Designing a nanobody against a BrnT family toxin

The target is a BrnT family toxin from Gemmatimonadota, possibly a single domain of the full protein.

Target sequence: MAILPDYFPDLEGFQWDAGNQAKNWDGHQVASGEIEQSFFNRPVIVAADRKHSRVEARHYLLGRSNEGRELTITFTIRGRLIRPIMARPMSRRERREYAQRKAVEAEGT

The binder is a nanobody (VHH) of 120 residues. Both chains are numbered sequentially, without an antibody numbering scheme.

Starting sequence: QVQLQESGGGLVQAGGSLRLSCAASGSIPGLNLMGWYRQAPGKQRELVAAILGAGLKHYANSVKGRFTISRDNAANTVYLQMNSLKPEDTAVYYCNVLQLDLRASNEDYWGQGTQVTVSS

Backbone model:
Amino acid sequence: MAILPDYFPDLEGFQWDAGNQAKNWDGHQVASGEIEQSFFNRPVIVAADRKHSRVEARHYLLGRSNEGRELTITFTIRGRLIRPIMARPMSRRERREYAQRKAVEAEGT
Amino acid sequence: QVQLQESGGGLVQAGGSLRLSCAASGSIPGLNLMGWYRQAPGKQRELVAAILGAGLKHYANSVKGRFTISRDNAANTVYLQMNSLKPEDTAVYYCNVLQLDLRASNEDYWGQGTQVTVSS
């Protein structure tokens, strides 16, 4: 019994506008490019953000930029677009979890 | 329990083209990052190209403009069109599906690999 859909619709891109672009840069100096890169650089961990999902389903992603910056990204899906809501450096706990996933993936290659 | 079947590898002269296919069996629910990785002897496996959903594509800098990733969701298949091949592209190419389960866990599936050899 899924609280969230089992899969996303066919996604076309990212949704950026004045409401979300400057916020991530000003608060944590995370560029929109770094956020987008994080969806493609392994490892990637995605989970539901149940704490903030009452009105609109929210998700978080642990990933990294092309230059290796380890980021936590909160996002939602609007139509066929990924809409980032917030991005910040990973916490110590998140970095530990992410490092464990990196070690597992390195052994599997 | 997804199984991946790669095809399309082989020997080709520099400047030539190959098309790799990866057919996935079974259901792949959730957010799916599908793609191709390659590993040359003595090197770490590296990302070549990935596709998220039907239209979000990402390429390694070394293949941009030469390789194209695409996906046929109805056939559960991902493709890699490789044009203008160079000897440096010689590697074992692996299909990967990372199923991003939004509820708890991520499932990671790899093919067995297909050899691409580019002769000069």

The site takes in the target's loop from P5 to F14, a helical stretch around Q37, the loop and strand running on to V46, and nearby residues such as H59, N66 and I82. All complexes here are modeled, so structures and binding outcomes alike are predictions rather than measurements. Each step makes substitutions in the template, the best design so far, and is compared with it.

Problem 1. What does D101Y, in the binder's CDR3, do to the starting design?

Solution. It is predicted to stabilize the complex. The starting design has no reliable placement on the target, whereas Y101 rests against target A2 and I3. An aromatic ring probably suits this nonpolar stretch better than a carboxylate. The variant becomes the template.

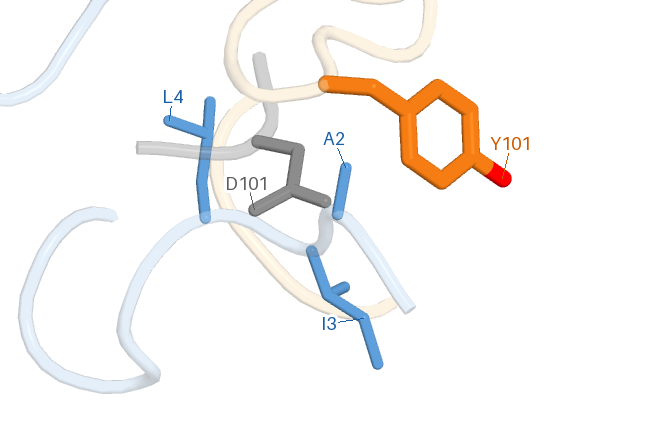
D101Y beside target A2, I3 and L4, with the old side chain gray, the new one orange and target residues blue. These views use one predicted model apiece and draw its polar contacts as dashes; the description keeps to bonds found in a majority of the models.

Problem 2. How do L52W in CDR2 and N106I in CDR3 fare together?

Solution. Predicted affinity falls. L52 lies against target F39 and F40, and N106 hydrogen-bonds to the backbone of target V44, but the variant cannot be placed reliably. Tryptophan may be too bulky, and isoleucine's side chain cannot hydrogen-bond. Either could be responsible.

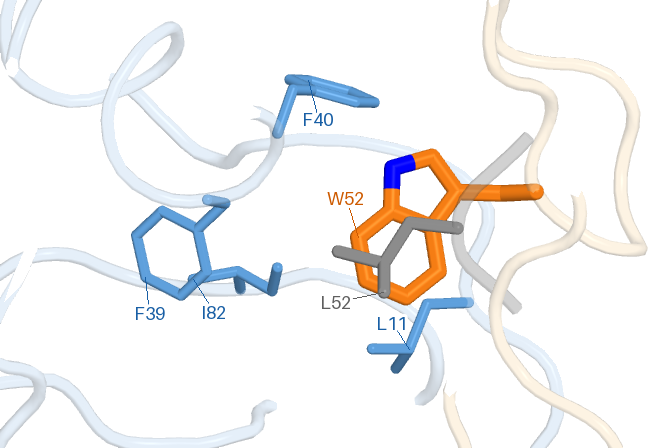
L52W with target L11, F39, F40 and I82.

Problem 3. What follows from G53W in CDR2 with N96G and S105H in CDR3?

Solution. The variant is far less likely to bind, by the model. In the template, G53 grazes target F8, P9 and L11, N96 hydrogen-bonds to target R42, and S105 brushes target R101. No dependable arrangement survives. Crowding at 53 and the missing amide at 96 are plausible causes, neither tested alone.

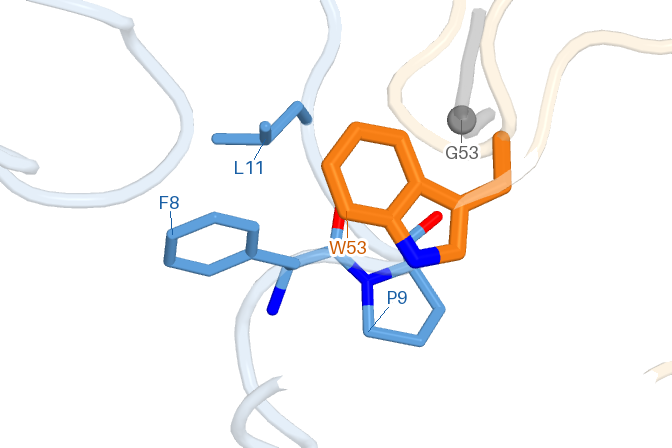
G53W overlaid on the earlier pose, with target F8, P9 and L11.

Problem 4. What is the effect of G30S in CDR1?

Solution. It is predicted to be deleterious. G30 only skims target L4 and P9, yet with serine the binding mode becomes uncertain. Such light contacts explain little; the loop may need glycine's backbone freedom.

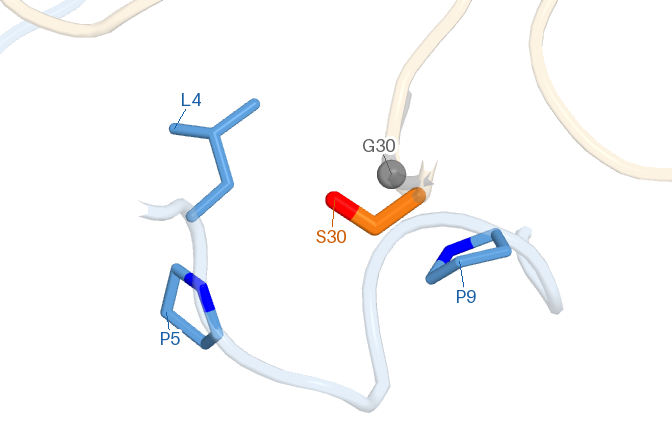
G30S near target L4, P5 and P9.

Problem 5. How does CDR3 respond to L98I, R103Y and S105G?

Solution. The trio underperforms badly in silico. In the template, L98 leans on target R42, R103 makes a backbone hydrogen bond with target V46 and touches A47, and S105 lies at the edge of target R101. The variant has no trustworthy docking, and the blame cannot be divided from this step.

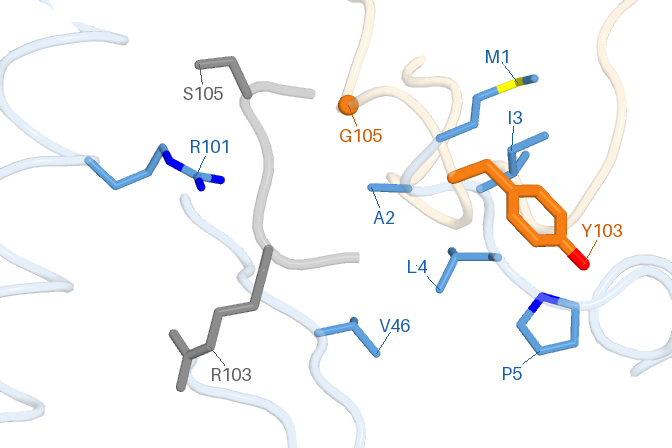
R103Y and S105G overlaid on the earlier pose, with target I3, P5, V46 and R101.

Problem 6. What does L98I do alone?

Solution. It is predicted to destabilize the complex. Leucine lies along target R42, while its isomer leaves the model unsure of the placement. Since isoleucine is equally nonpolar but branches nearer the backbone, shape probably matters here.

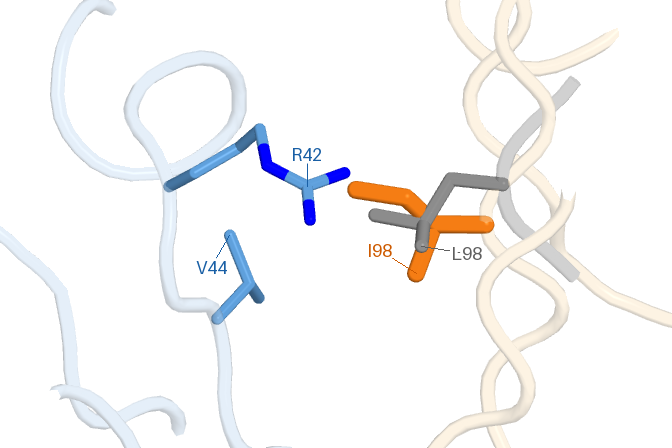
L98I with target R42 and V44.

Problem 7. What about L98F at the same CDR3 position?

Solution. Predicted affinity drops. The leucine contact with target R42 again gives way to an unresolved interface. Aromatic rings can stack on arginine, but this spot appears to prefer leucine's size and shape.

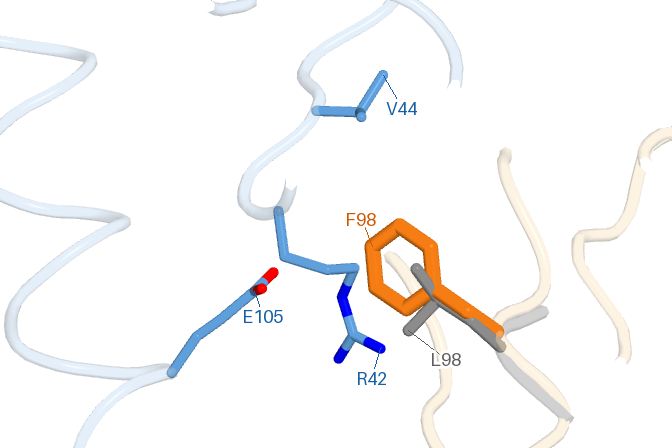
L98F with target R42, V44 and E105.

Problem 8. How does D108L in CDR3 fare?

Solution. By the model, it is less likely to bind. D108 forms a salt bridge with target R42, and the leucine variant finds no convincing position. Removing the arginine's charge partner is the likely cause.

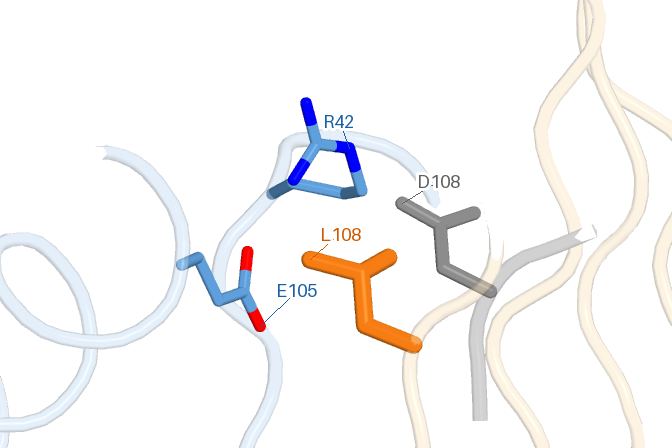
D108L with target R42 and E105.

Problem 9. What happens with Y101H and D108E, both in CDR3?

Solution. The pair underperforms in silico. E108 keeps the salt bridge to target R42, but H101 touches target M1 where tyrosine covered A2 and I3, and binder L52 loses target F39. Poorer nonpolar packing may be the cost, although the longer acid could also contribute.

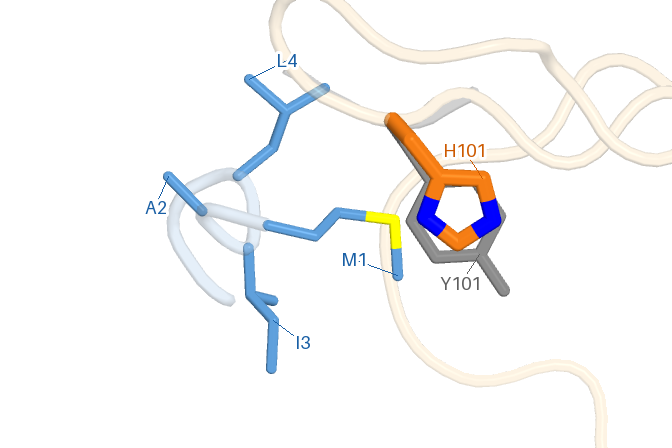
Y101H with target M1, A2, I3 and L4.

Problem 10. What do L33V in CDR1 and L56A in CDR2 do?

Solution. Predicted affinity rises. The binder shifts, with V33 still against target F40. L56 lay across target E12, G13 and F14; A56 keeps F14 and makes a backbone hydrogen bond with E12. Binder A54 gives up its contacts with target P9, D10 and L11, while binder G30 gains backbone hydrogen bonds to D10 and L11, and binder L31 meets L11. Smaller side chains may let the backbones approach, though neither substitution is isolated. Both enter the template.

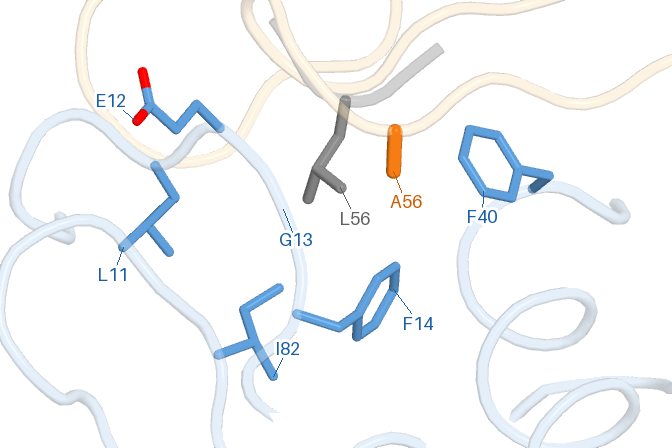
L56A with target E12, G13, F14 and F40.

Problem 11. How do L102V and R103Y in CDR3 compare with this template?

Solution. They are predicted to be deleterious. Y103 replaces an arginine that sat near the like-charged target R50, and touches target I3, A47 and A48. V102 keeps touching target D6 and A47 and adds A48, but lacks leucine's contact with F8 and its backbone hydrogen bond to D6. Binder G30 also loses its hydrogen bonds, and L52 its contact with target E12, while A54 regains a bond to target L11. The losses seem to outweigh the gains.

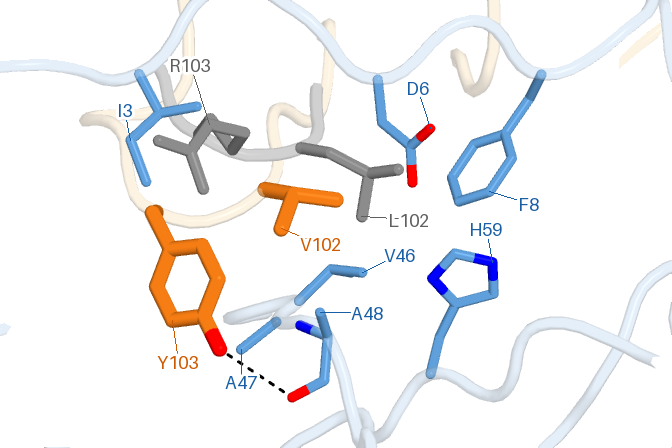
L102V and R103Y with target I3, D6, F8, A47 and A48.

Problem 12. What results from L52A in CDR2 with L98Q and L102F in CDR3?

Solution. Predicted affinity falls steeply. In the template, L52 nestles among target L11, E12, F14, F39, F40 and I82, L98 meets target R42, and L102 engages target D6, F8 and A47. The variant has no credible binding mode. Alanine would leave that largely hydrophobic pocket underfilled, but any of the three could contribute.

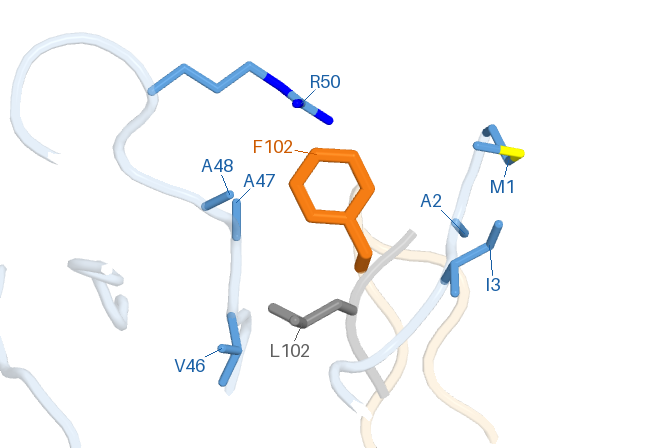
L102F with target I3, V46, A47, A48 and R50.

Problem 13. What is the effect of K57T in CDR2?

Solution. It is predicted to destabilize the complex greatly. K57 just brushes target F40, and T57 has no persistent partner, which hardly explains so large an effect. Elsewhere, binder G30 loses its hydrogen bonds to target D10 and L11, L52 leaves target E12, and A54 bonds to target L11. Threonine may act indirectly by reshaping CDR2.

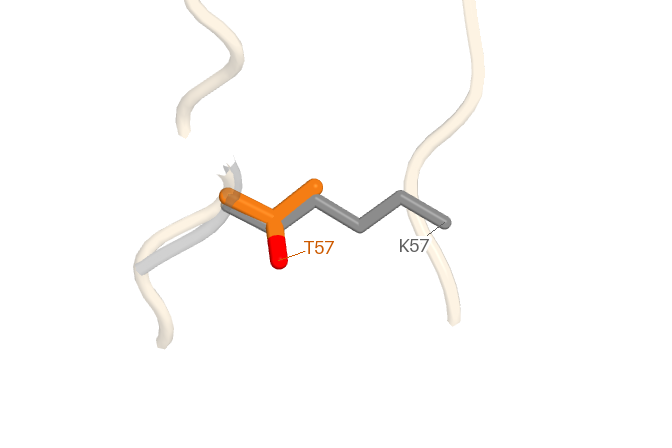
K57T, with no target residue close enough to draw.

Problem 14. What does R103Y in CDR3 do on its own?

Solution. It underperforms in silico. Tyrosine removes the positive charge near target R50 and lies against target P5, D6 and A48, but binder G30 loses its bond to target L11, and L52 its contact with target E12. The ring may nudge the binder away from those contacts, so relieving a repulsion is not enough.

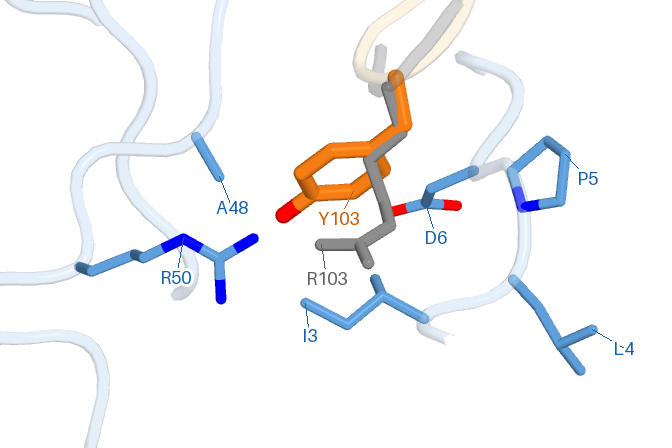
R103Y with target P5, D6, A48 and R50.

Problem 15. How do L52R and A56V in CDR2 fare with L100I in CDR3?

Solution. The model makes binding much less likely. The template has L52 in its pocket, A56 against target E12 and F14, and L100 on target V44 and V46; the variant cannot be positioned with any assurance. Burying a charge at 52 is a plausible culprit, though it is not tested separately.

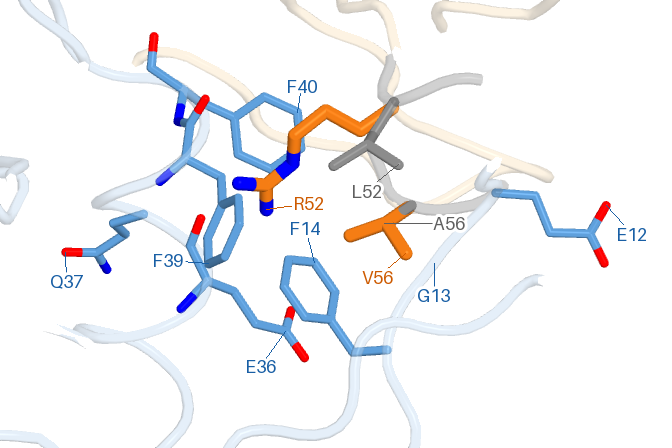
L52R and A56V overlaid on the earlier pose, with target E12, F14, F39 and F40.

Problem 16. What comes of P29M in CDR1 with L52Y and A54N in CDR2?

Solution. The set is predicted to be strongly deleterious. P29 and A54 make only glancing contact with target D10 and E12, respectively, while L52 fills the pocket. The variant's placement is unreliable. Every replacement of L52 has fared worse, suggesting a close fit for leucine, but each came with other substitutions.

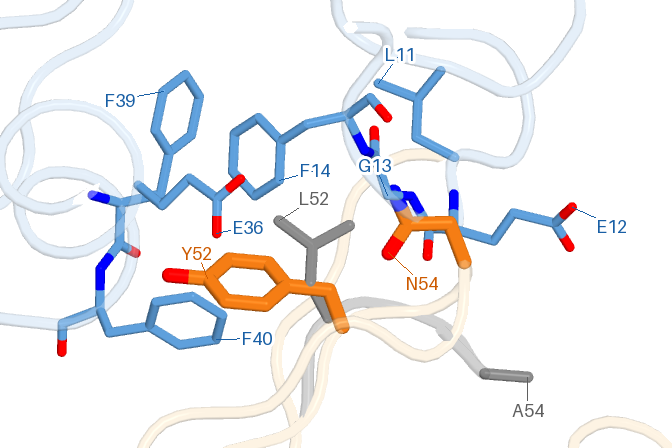
L52Y and A54N overlaid on the earlier pose, with target L11, E12, F14, F39 and F40.

Problem 17. What do H58N in CDR2 and R103N and A104G in CDR3 do together?

Solution. They outperform the template in silico. N58 keeps histidine's contact with target F40 and adds a hydrogen bond to target N66. N103 drops the charge near target R50 and grazes D6, while G104 skims target V46 and R101, where alanine had no lasting contact. Binder L102 trades target A47 for Y7, L100 leaves target V46, and N106 loses its bond to target V44. The new hydrogen bond and a compact, neutral residue at 103 may both help, but the credit is shared. All three carry forward.

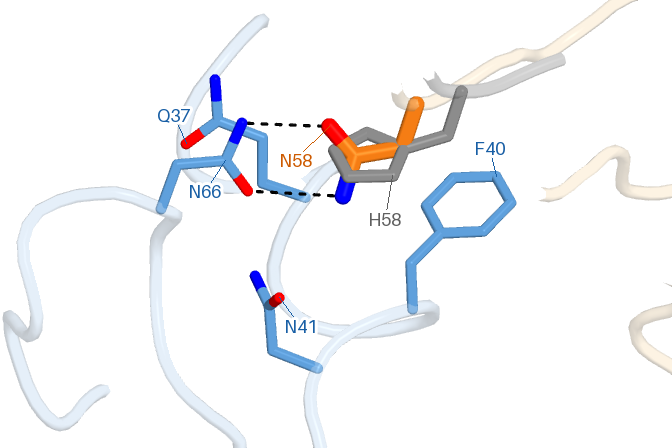
H58N with target Q37, F40, N41 and N66.

Problem 18. How does G30S in CDR1 behave in this template?

Solution. Predicted affinity declines. The G30 backbone hydrogen-bonds to target D10, whereas S30 only brushes target Y7 through D10. Binder P29 loses target Y7 and L52 loses target I82, although L102 gains target H59 and N106 regains its bond to target V44. As in step 4, the loop seems to need glycine.

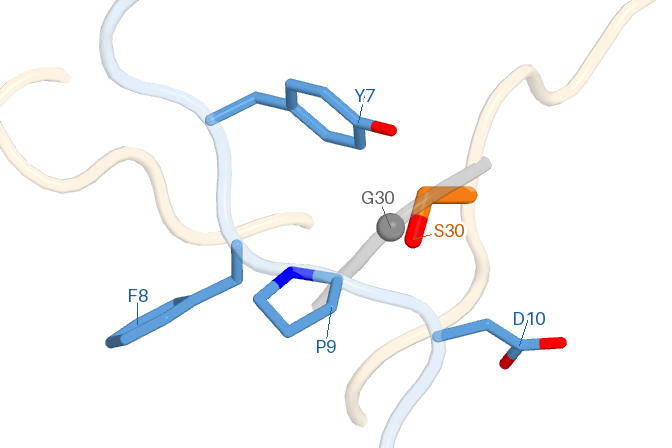
G30S, with the old binder overlaid on the new pose, beside target Y7, F8, P9 and D10.

Problem 19. What does L100I in CDR3 do alone?

Solution. It is predicted to be beneficial. L100 rests on target V44, and I100 on target V46. Isoleucine's branching may fit this strand better, so the fall in step 15 more likely came from the other substitutions. The variant becomes the template.

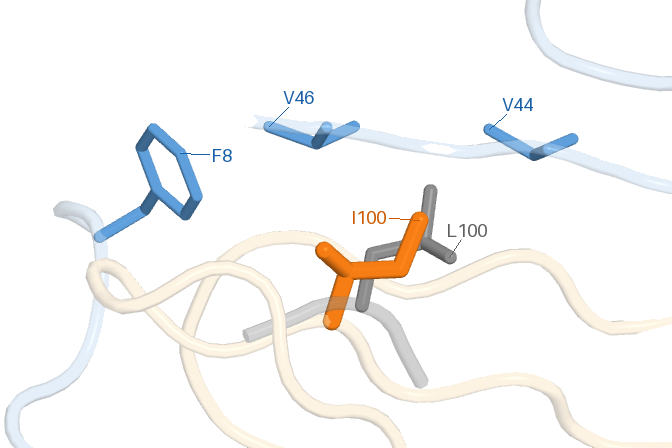
L100I with target F8, V44 and V46.

This last template is the best design overall. It carries L33V, L56A, H58N, L100I, D101Y, R103N and A104G, has a confidently modeled interface, and far outperforms the starting design in silico.

Final sequence: QVQLQESGGGLVQAGGSLRLSCAASGSIPGLNVMGWYRQAPGKQRELVAAILGAGAKNYANSVKGRFTISRDNAANTVYLQMNSLKPEDTAVYYCNVLQIYLNGSNEDYWGQGTQVTVSS

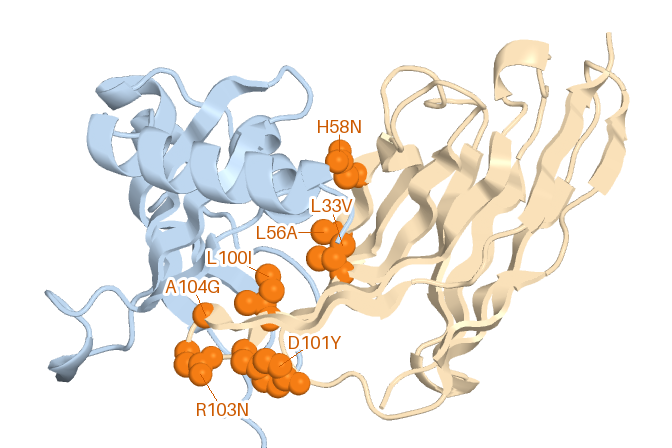
The final complex, with the target pale blue, the binder pale orange and side chains that differ from the start as orange spheres.

The predictions favor a binder that combines well-fitted nonpolar side chains with close backbone contact. Leucine at binder 52 fills the pocket of target L11, F14, F40 and I82, while V33, A50 and N58 cover F40. Small residues, G30, G55 and A56, make backbone hydrogen bonds to target D10 through E12. Binder Y101 and L102 cover target P5 through F8, and I100 meets target V46. Target R42 is served by an acid at binder 108, a hydrogen bond from N96, and packing from Y37 and L98. At the rim, binder N58, Y59 and N61 hydrogen-bond to target N66 or E67.

The predictions disfavor serine at binder 30, threonine at 57, isoleucine or phenylalanine at 98, tyrosine at 103 and leucine in place of the acid at 108. Replacing L52 also looks risky, though that evidence comes only from combined substitutions.